# Shaping a minibinder against a PadR family regulator

The surface this binder covers is built from helices and neighboring loops, where tyrosine rings and a proline offer places to pack and arginines supply positive charge. It belongs to a bacterial transcriptional regulator of the PadR family.

The target sequence: MDAERRADPDGLLPLTPVALNILLSLADEERHGYGIGVEVRERTGGKMRLGPGTLYGSLKRMVDGGLVEESEGPVEEETDDGRGGYDAGRRRYYRLSGFGERVLAAELERLDGVMRTAQAKGYFPSRRGASSPGEA

The starting design, a helical minibinder of 72 residues: MKEMVDELLSMMRDPKATNKEVMAMLRRVVKKFGVDPAFEKYLDEIMALMHKRGIDPQDLAEALEEAKKAHQ

Predicted complex (target, then binder):
Amino acid sequence: MDAERRADPDGLLPLTPVALNILLSLADEERHGYGIGVEVRERTGGKMRLGPGTLYGSLKRMVDGGLVEESEGPVEEETDDGRGGYDAGRRRYYRLSGFGERVLAAELERLDGVMRTAQAKGYFPSRRGASSPGEA
Amino acid sequence: MKEMVDELLSMMRDPKATNKEVMAMLRRVVKKFGVDPAFEKYLDEIMALMHKRGIDPQDLAEALEEAKKAHQ
């Protein structure tokens, strides 16, 4: 059961929007939990605000499911949250596991298929009628 | 609720307040209001101020979890 879940990312699809956006926040670098929440909120234009219960509950489930790993993060002397020079003594950082990377890739492929189907049927998200990326 | 949350936020901005004092006040506020949907609108600011003070927001998540368990 566990090996099957870790070997077959399709078994975890579809991801919830929360899970998808947390994995995306970790696609380019590891982050502590606060940084994950900020990245998701900023990237979604404020539409997805992860409260601490949802955020840390989701991270726990993803760690338990092998999608995300806890790590120590960068060197202690580095700024971790934009504070400049602050030495964080109680931080947990998170990173994608190898399985988490495969799950994210599989979900993105699934969504690309959804998008291709919509385009084939003549349904496009309007570039001019949807939310404008710089306005909100 | 707003009055207690405003006191908490003021304490979190006060450089004279210790992180221990801040967390004690935070736990009281969350115990009282943590399951109230109206409290959710303060969570972003609370987390930002915790971050500025070097307090891991996991401590807030734990306090919220405790409040939910007590409500059940």

Every structure and binding effect described here is predicted by computation, and none has been measured at the bench. Each mutant makes one substitution in the running best and is compared with it, and only a substitution that improves on it is carried forward.

## 1. Q58→E

What happens when Q58→E puts a negative charge on the binder's fourth helix?

The calculation is essentially indifferent, and the starting design remains the running best. The glutamine lies against target Y56 and R92. Glutamate still rests on Y56 and forms a salt bridge with R92, while binder H51 gains a backbone hydrogen bond with target R91. The new pairings may only repay the cost of drawing a charged group out of water.

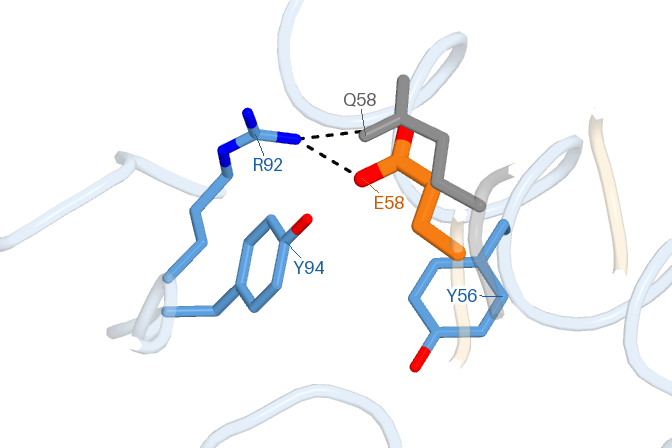
Q58→E beside target Y56, R92 and Y94, with the old side chain in gray, the new one in orange and target residues in blue. In every panel, a dashed line is a polar contact in that particular model; the text counts only contacts that most of the models share.

## 2. Q58→R

How does the opposite charge, Q58→R, fare at the same position?

The modelled interface improves, and this mutant becomes the running best. Arginine preserves the packing against target Y56 and R92 and reaches target E70 to form a salt bridge. It also brings its positive charge close to R92, but the long side chain's packing and new partner apparently outweigh that repulsion.

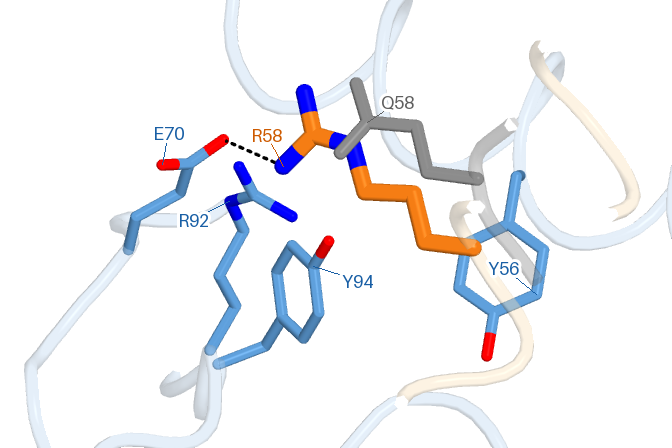
Q58→R with target Y56, E70, R92 and Y94.

## 3. H51→D

On the binder's third helix, what comes of trading a ring for a short acid with H51→D?

This substitution is expected to hurt. Histidine leans on target Y34. Aspartate also touches Y34, and adds a hydrogen bond to target H32 along with a salt bridge and a backbone hydrogen bond to target R91. Elsewhere, however, binder I55 and D59 lose their hold on target Y86. Those losses, perhaps with the loss of the ring itself, seem to outweigh the local gains.

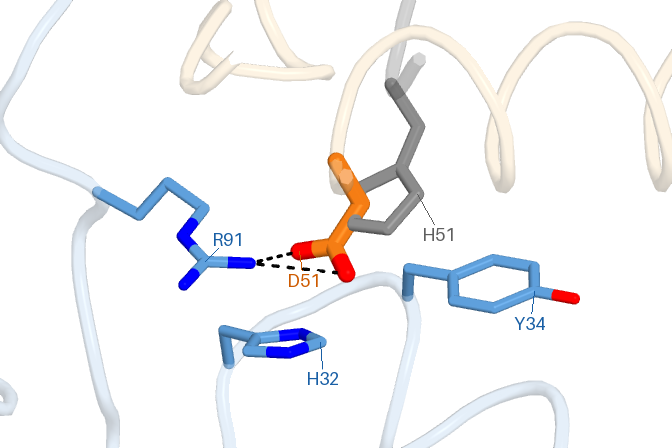
H51→D among target H32, Y34 and R91.

## 4. M47→F

What if M47→F replaces a flexible hydrophobic side chain on the third helix with an aromatic one?

The calculation strongly disfavors it. Methionine fits against target Y34 and P52, whereas the phenylalanine mutant cannot be placed on the target with confidence. A likely reading is that this spot suits a slender chain that can bend and has no room for a rigid ring.

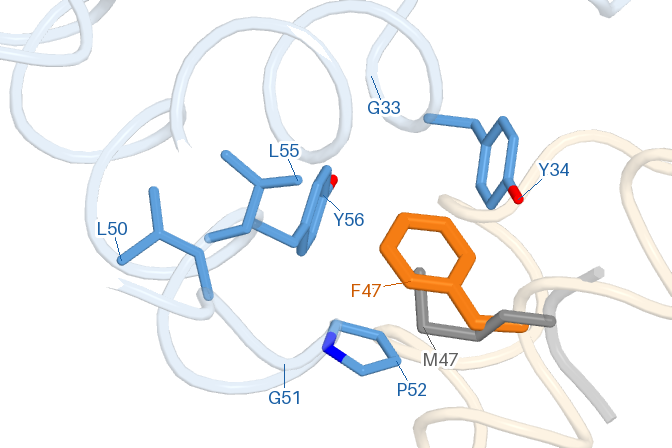
M47→F with nearby target residues, including Y34, P52 and Y56.

## 5. L64→F

And how is phenylalanine received on the fourth helix, as L64→F?

The modelled interface deteriorates sharply. Leucine sits against target P52, and with the larger residue the binder has no reliable predicted position. We have no trustworthy new contacts to inspect, but crowding at the proline is a reasonable inference.

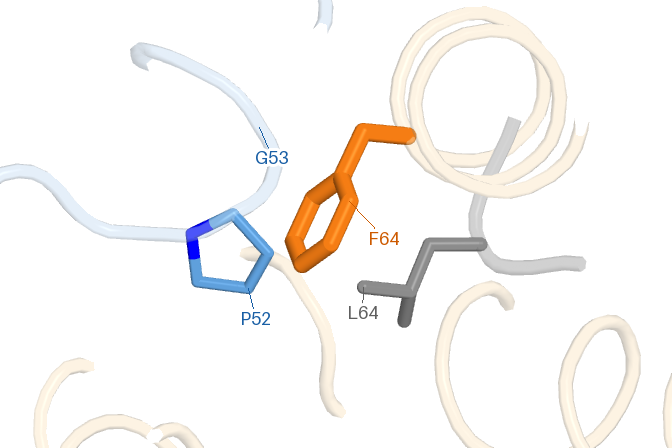
L64→F next to target P52 and G53.

## 6. A61→V

What does a smaller step up in size, A61→V on the same helix, do?

It is disfavored by the calculation. Alanine's methyl group nestles against target P52 and Y56, and with valine the arrangement of the complex becomes uncertain. Valine branches right beside the backbone and is less comfortable in a helix, so either bulk or helix strain could be responsible.

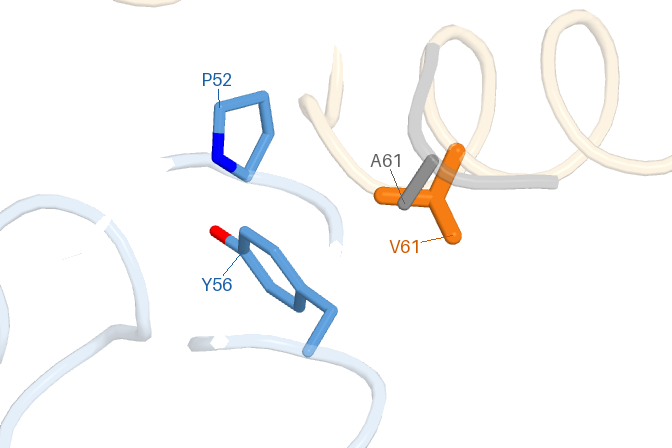
A61→V with target P52 and Y56.

## 7. R53→K

Does it matter if R53→K exchanges one positive residue for another on the third helix?

The predicted result is about level, so the arginine stays. It touches target R83, which also places like charges together. Lysine makes no lasting contact with the target, and binder I55 and D59 let go of target Y86. Relief from repulsion may roughly balance the lost contacts.

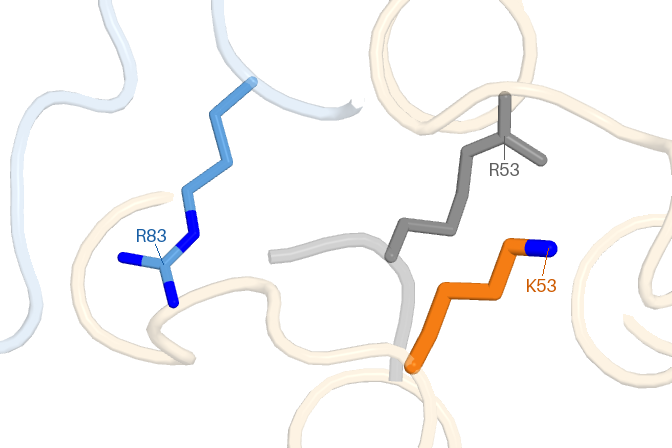
R53→K and target R83.

## 8. M47→Y

Back at binder position 47, what is the effect of M47→Y, a ring that carries a hydroxyl?

It is expected to hurt badly. In place of methionine's fit against target Y34 and P52, the calculation finds no dependable way to seat the binder. The resemblance to the phenylalanine mutant suggests a problem of shape that a hydroxyl cannot repair.

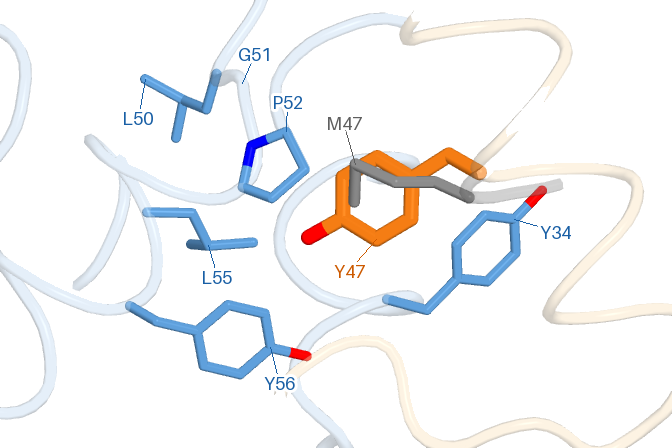
M47→Y among target residues including Y34, P52 and Y56.

## 9. I55→H

In the loop between the binder's third and fourth helices, what follows from I55→H?

The modelled interface deteriorates. Isoleucine lies against target Y86, while histidine finds no stable partner. Binder N19 and D59 also lose contact with Y86, and binder R58 loses its salt bridge to target E70. The hydrophobic isoleucine probably helps hold the tyrosine where other binder residues can reach it.

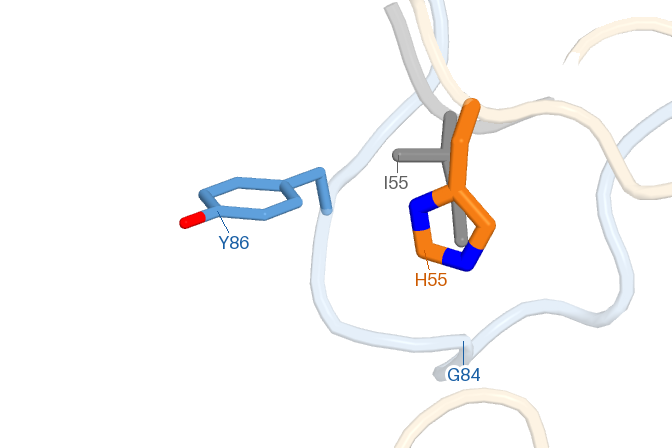
I55→H near target G84 and Y86.

## 10. D56→N

One step along that loop, what happens when D56→N removes a charge while keeping nearly the same shape?

The calculation disfavors the change. Aspartate only grazes target Y56 and R92, and asparagine brushes Y56 alone. Binder R58 stops packing against R92, and binder D59 loses its hydrogen bond to target Y86. The negative charge may have made it easier for those arginines to sit together.

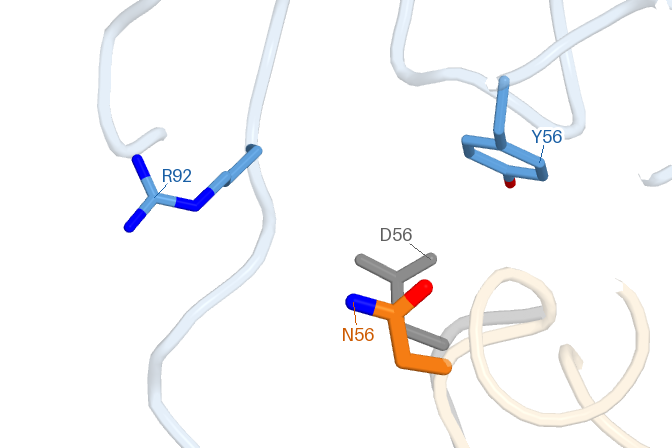
D56→N with target Y56 and R92.

## 11. M23→V

Over on the binder's second helix, how does the shorter, branched side chain of M23→V fare?

This mutant is predicted to bind less well. Methionine reaches target Y86, but valine has no consistent contact with the target. It is presumably too short to span the gap, and it offers nothing in exchange.

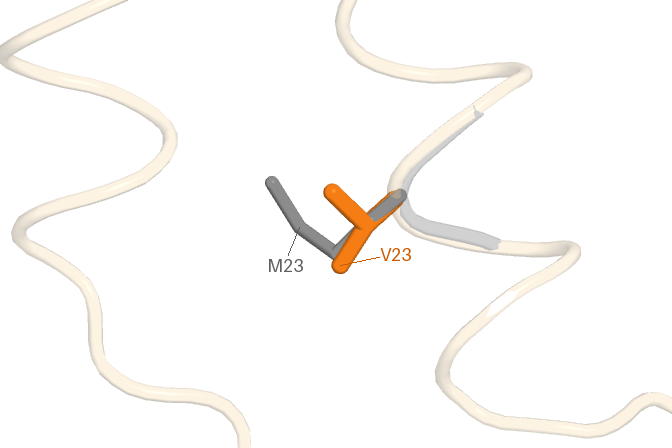
M23→V, with the old binder laid onto the new pose and no target residue close enough to be drawn.

## 12. D56→S

What about a small hydroxyl side chain in the loop, from D56→S?

The substitution is expected to hurt. Serine retains a glancing contact with target Y56 but gives up aspartate's light touch on target R92. So small a change in contacts explains little. Since asparagine and serine are both neutral and both disfavored, the charge is the likeliest missing ingredient.

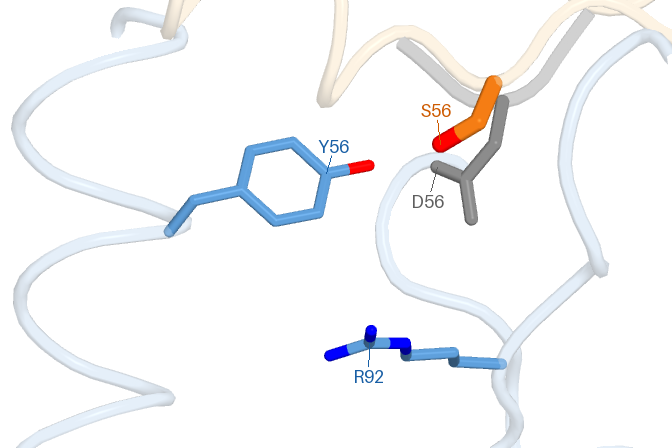
D56→S beside target Y56 and R92.

## 13. M23→K

Suppose the second helix receives a long, charged side chain through M23→K: what then?

The calculation shows no real preference, and methionine is retained. Lysine trades packing on target Y86 for a salt bridge with target D87, and the binder shifts. Binder G54 forms a hydrogen bond with D87, backbone to backbone, while binder D56 and P57 take over contact with Y86 from N19, I55 and D59. Unlike valine, lysine appears to compensate for what it removes.

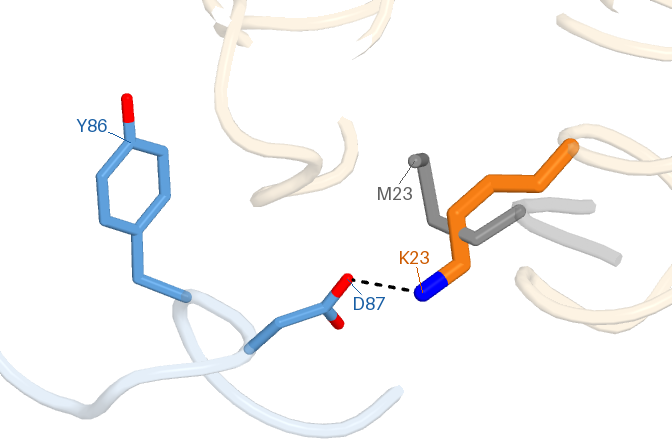
M23→K with target Y86 and D87.

## 14. M47→R

How does binder position 47 respond to M47→R, which is flexible but charged?

The modelled interface deteriorates severely. Methionine's packing on target Y34 and P52 gives way to a complex whose geometry is uncertain. Arginine is longer than methionine and would bring a charge into a largely nonpolar contact. Together with the aromatic mutants, this suggests that flexibility alone is not enough and that modest size matters.

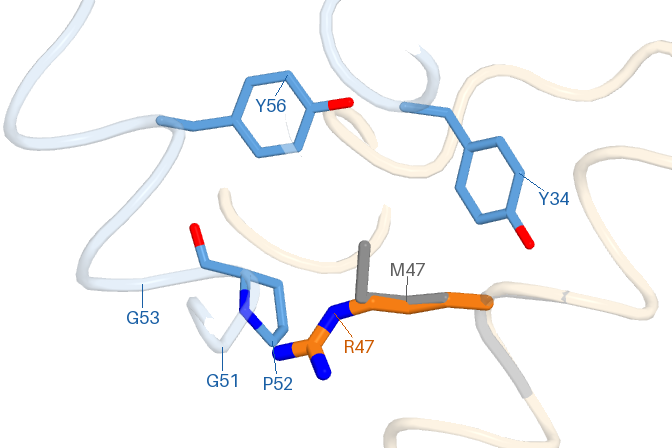
M47→R laid onto the earlier design's pose, with target residues including Y34, P52 and Y56.

## 15. L43→E

What should we expect when L43→E turns a hydrophobic residue on the third helix into an acid?

It is favored by the calculation, and E43 joins R58 in the running best. Leucine and glutamate both rest against target P52, so the contacts do not explain the gain. Possibly glutamate's methylene groups preserve the packing while its charge suits an arginine-rich surface at longer range.

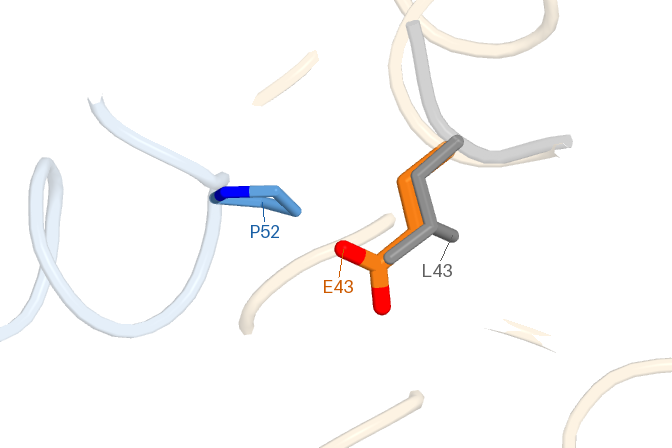
L43→E next to target P52.

## 16. L60→I

What difference does it make when L60→I moves a side-chain branch on the fourth helix?

The calculation disfavors it heavily. Both isomers touch target P52, and the only other change is that binder R53 no longer lies near the like charge of target R83. These contacts do not account for so large a penalty. Branching closer to the backbone may alter the fit against the proline or the binder's own packing.

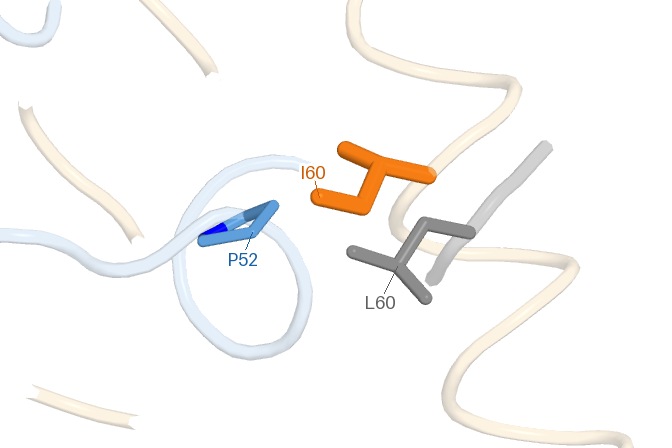
L60→I with target P52.

## 17. P57→T

At the start of the fourth helix, what does P57→T bring?

The modelled interface improves greatly, and the substitution is kept. Proline lies against target Y34. Threonine preserves that contact and adds a hydrogen bond to target Y56, while binder R58 gains a backbone hydrogen bond to the same tyrosine. The close approach of like charges between binder R53 and target R83 also disappears. The new bonds probably drive the gain, helped by a backbone freed from proline's ring.

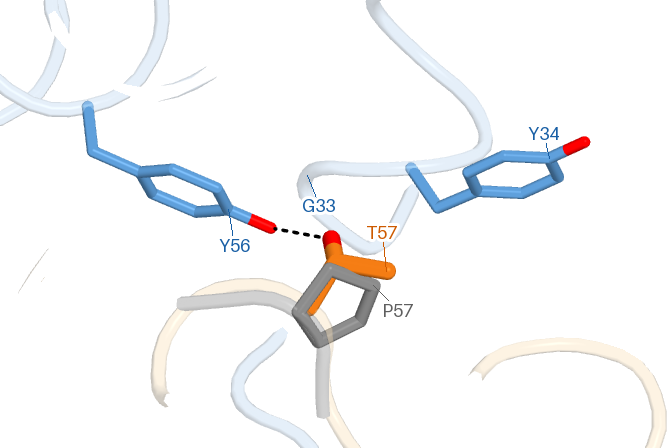
P57→T among target G33, Y34 and Y56.

## What this target wants from a binder

The best design overall carries Q58→R, L43→E and P57→T. The calculation favors it by a wide margin over the starting design, and its interface is predicted with confidence.

Its sequence: MKEMVDELLSMMRDPKATNKEVMAMLRRVVKKFGVDPAFEKYEDEIMALMHKRGIDTRDLAEALEEAKKAHQ

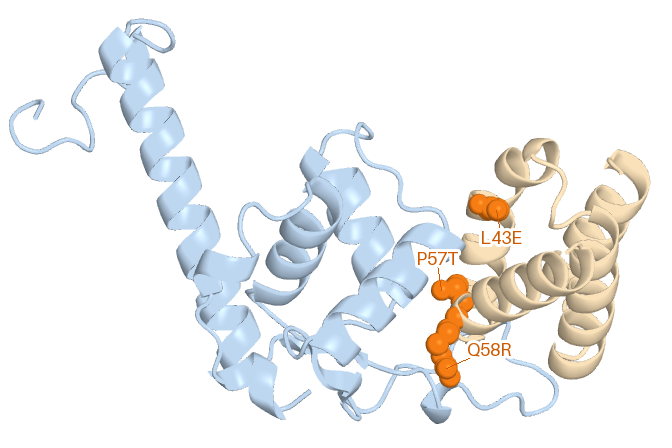
The whole final complex, with the target in pale blue, the binder in pale orange and the side chains that differ from the start as orange spheres.

The predictions favor a close fit around target P52, Y34 and Y56. Binder M47, L60, A61 and L64 all meet the proline, and the preferred side chains are a slender methionine at 47, leucines at 60 and 64, and a small alanine at 61. Glutamate is favored over leucine at binder position 43, and histidine over aspartate at 51, beside target Y34.

Around target Y56, the predictions reward residues that combine packing with polar bonding: threonine at binder position 57 and arginine at 58. That arginine's salt bridge to target E70 is absent from the final model, so it may not be essential. Aspartate is preferred at binder position 56, where it ends up against target R91 and hydrogen-bonded to the backbone of target R92.

Target Y86 provides a further patch, met by binder N19, M23, I55 and D59. Here the calculation prefers hydrophobic isoleucine at 55 and a side chain with reach at 23.

The changes to avoid, according to these predictions, are added bulk or altered branching around target P52, arginine at binder position 47, neutral replacements at 56 and a short side chain at 23. A new salt bridge is no guarantee of better predicted binding, and it has to be weighed against what the rest of the interface gives up.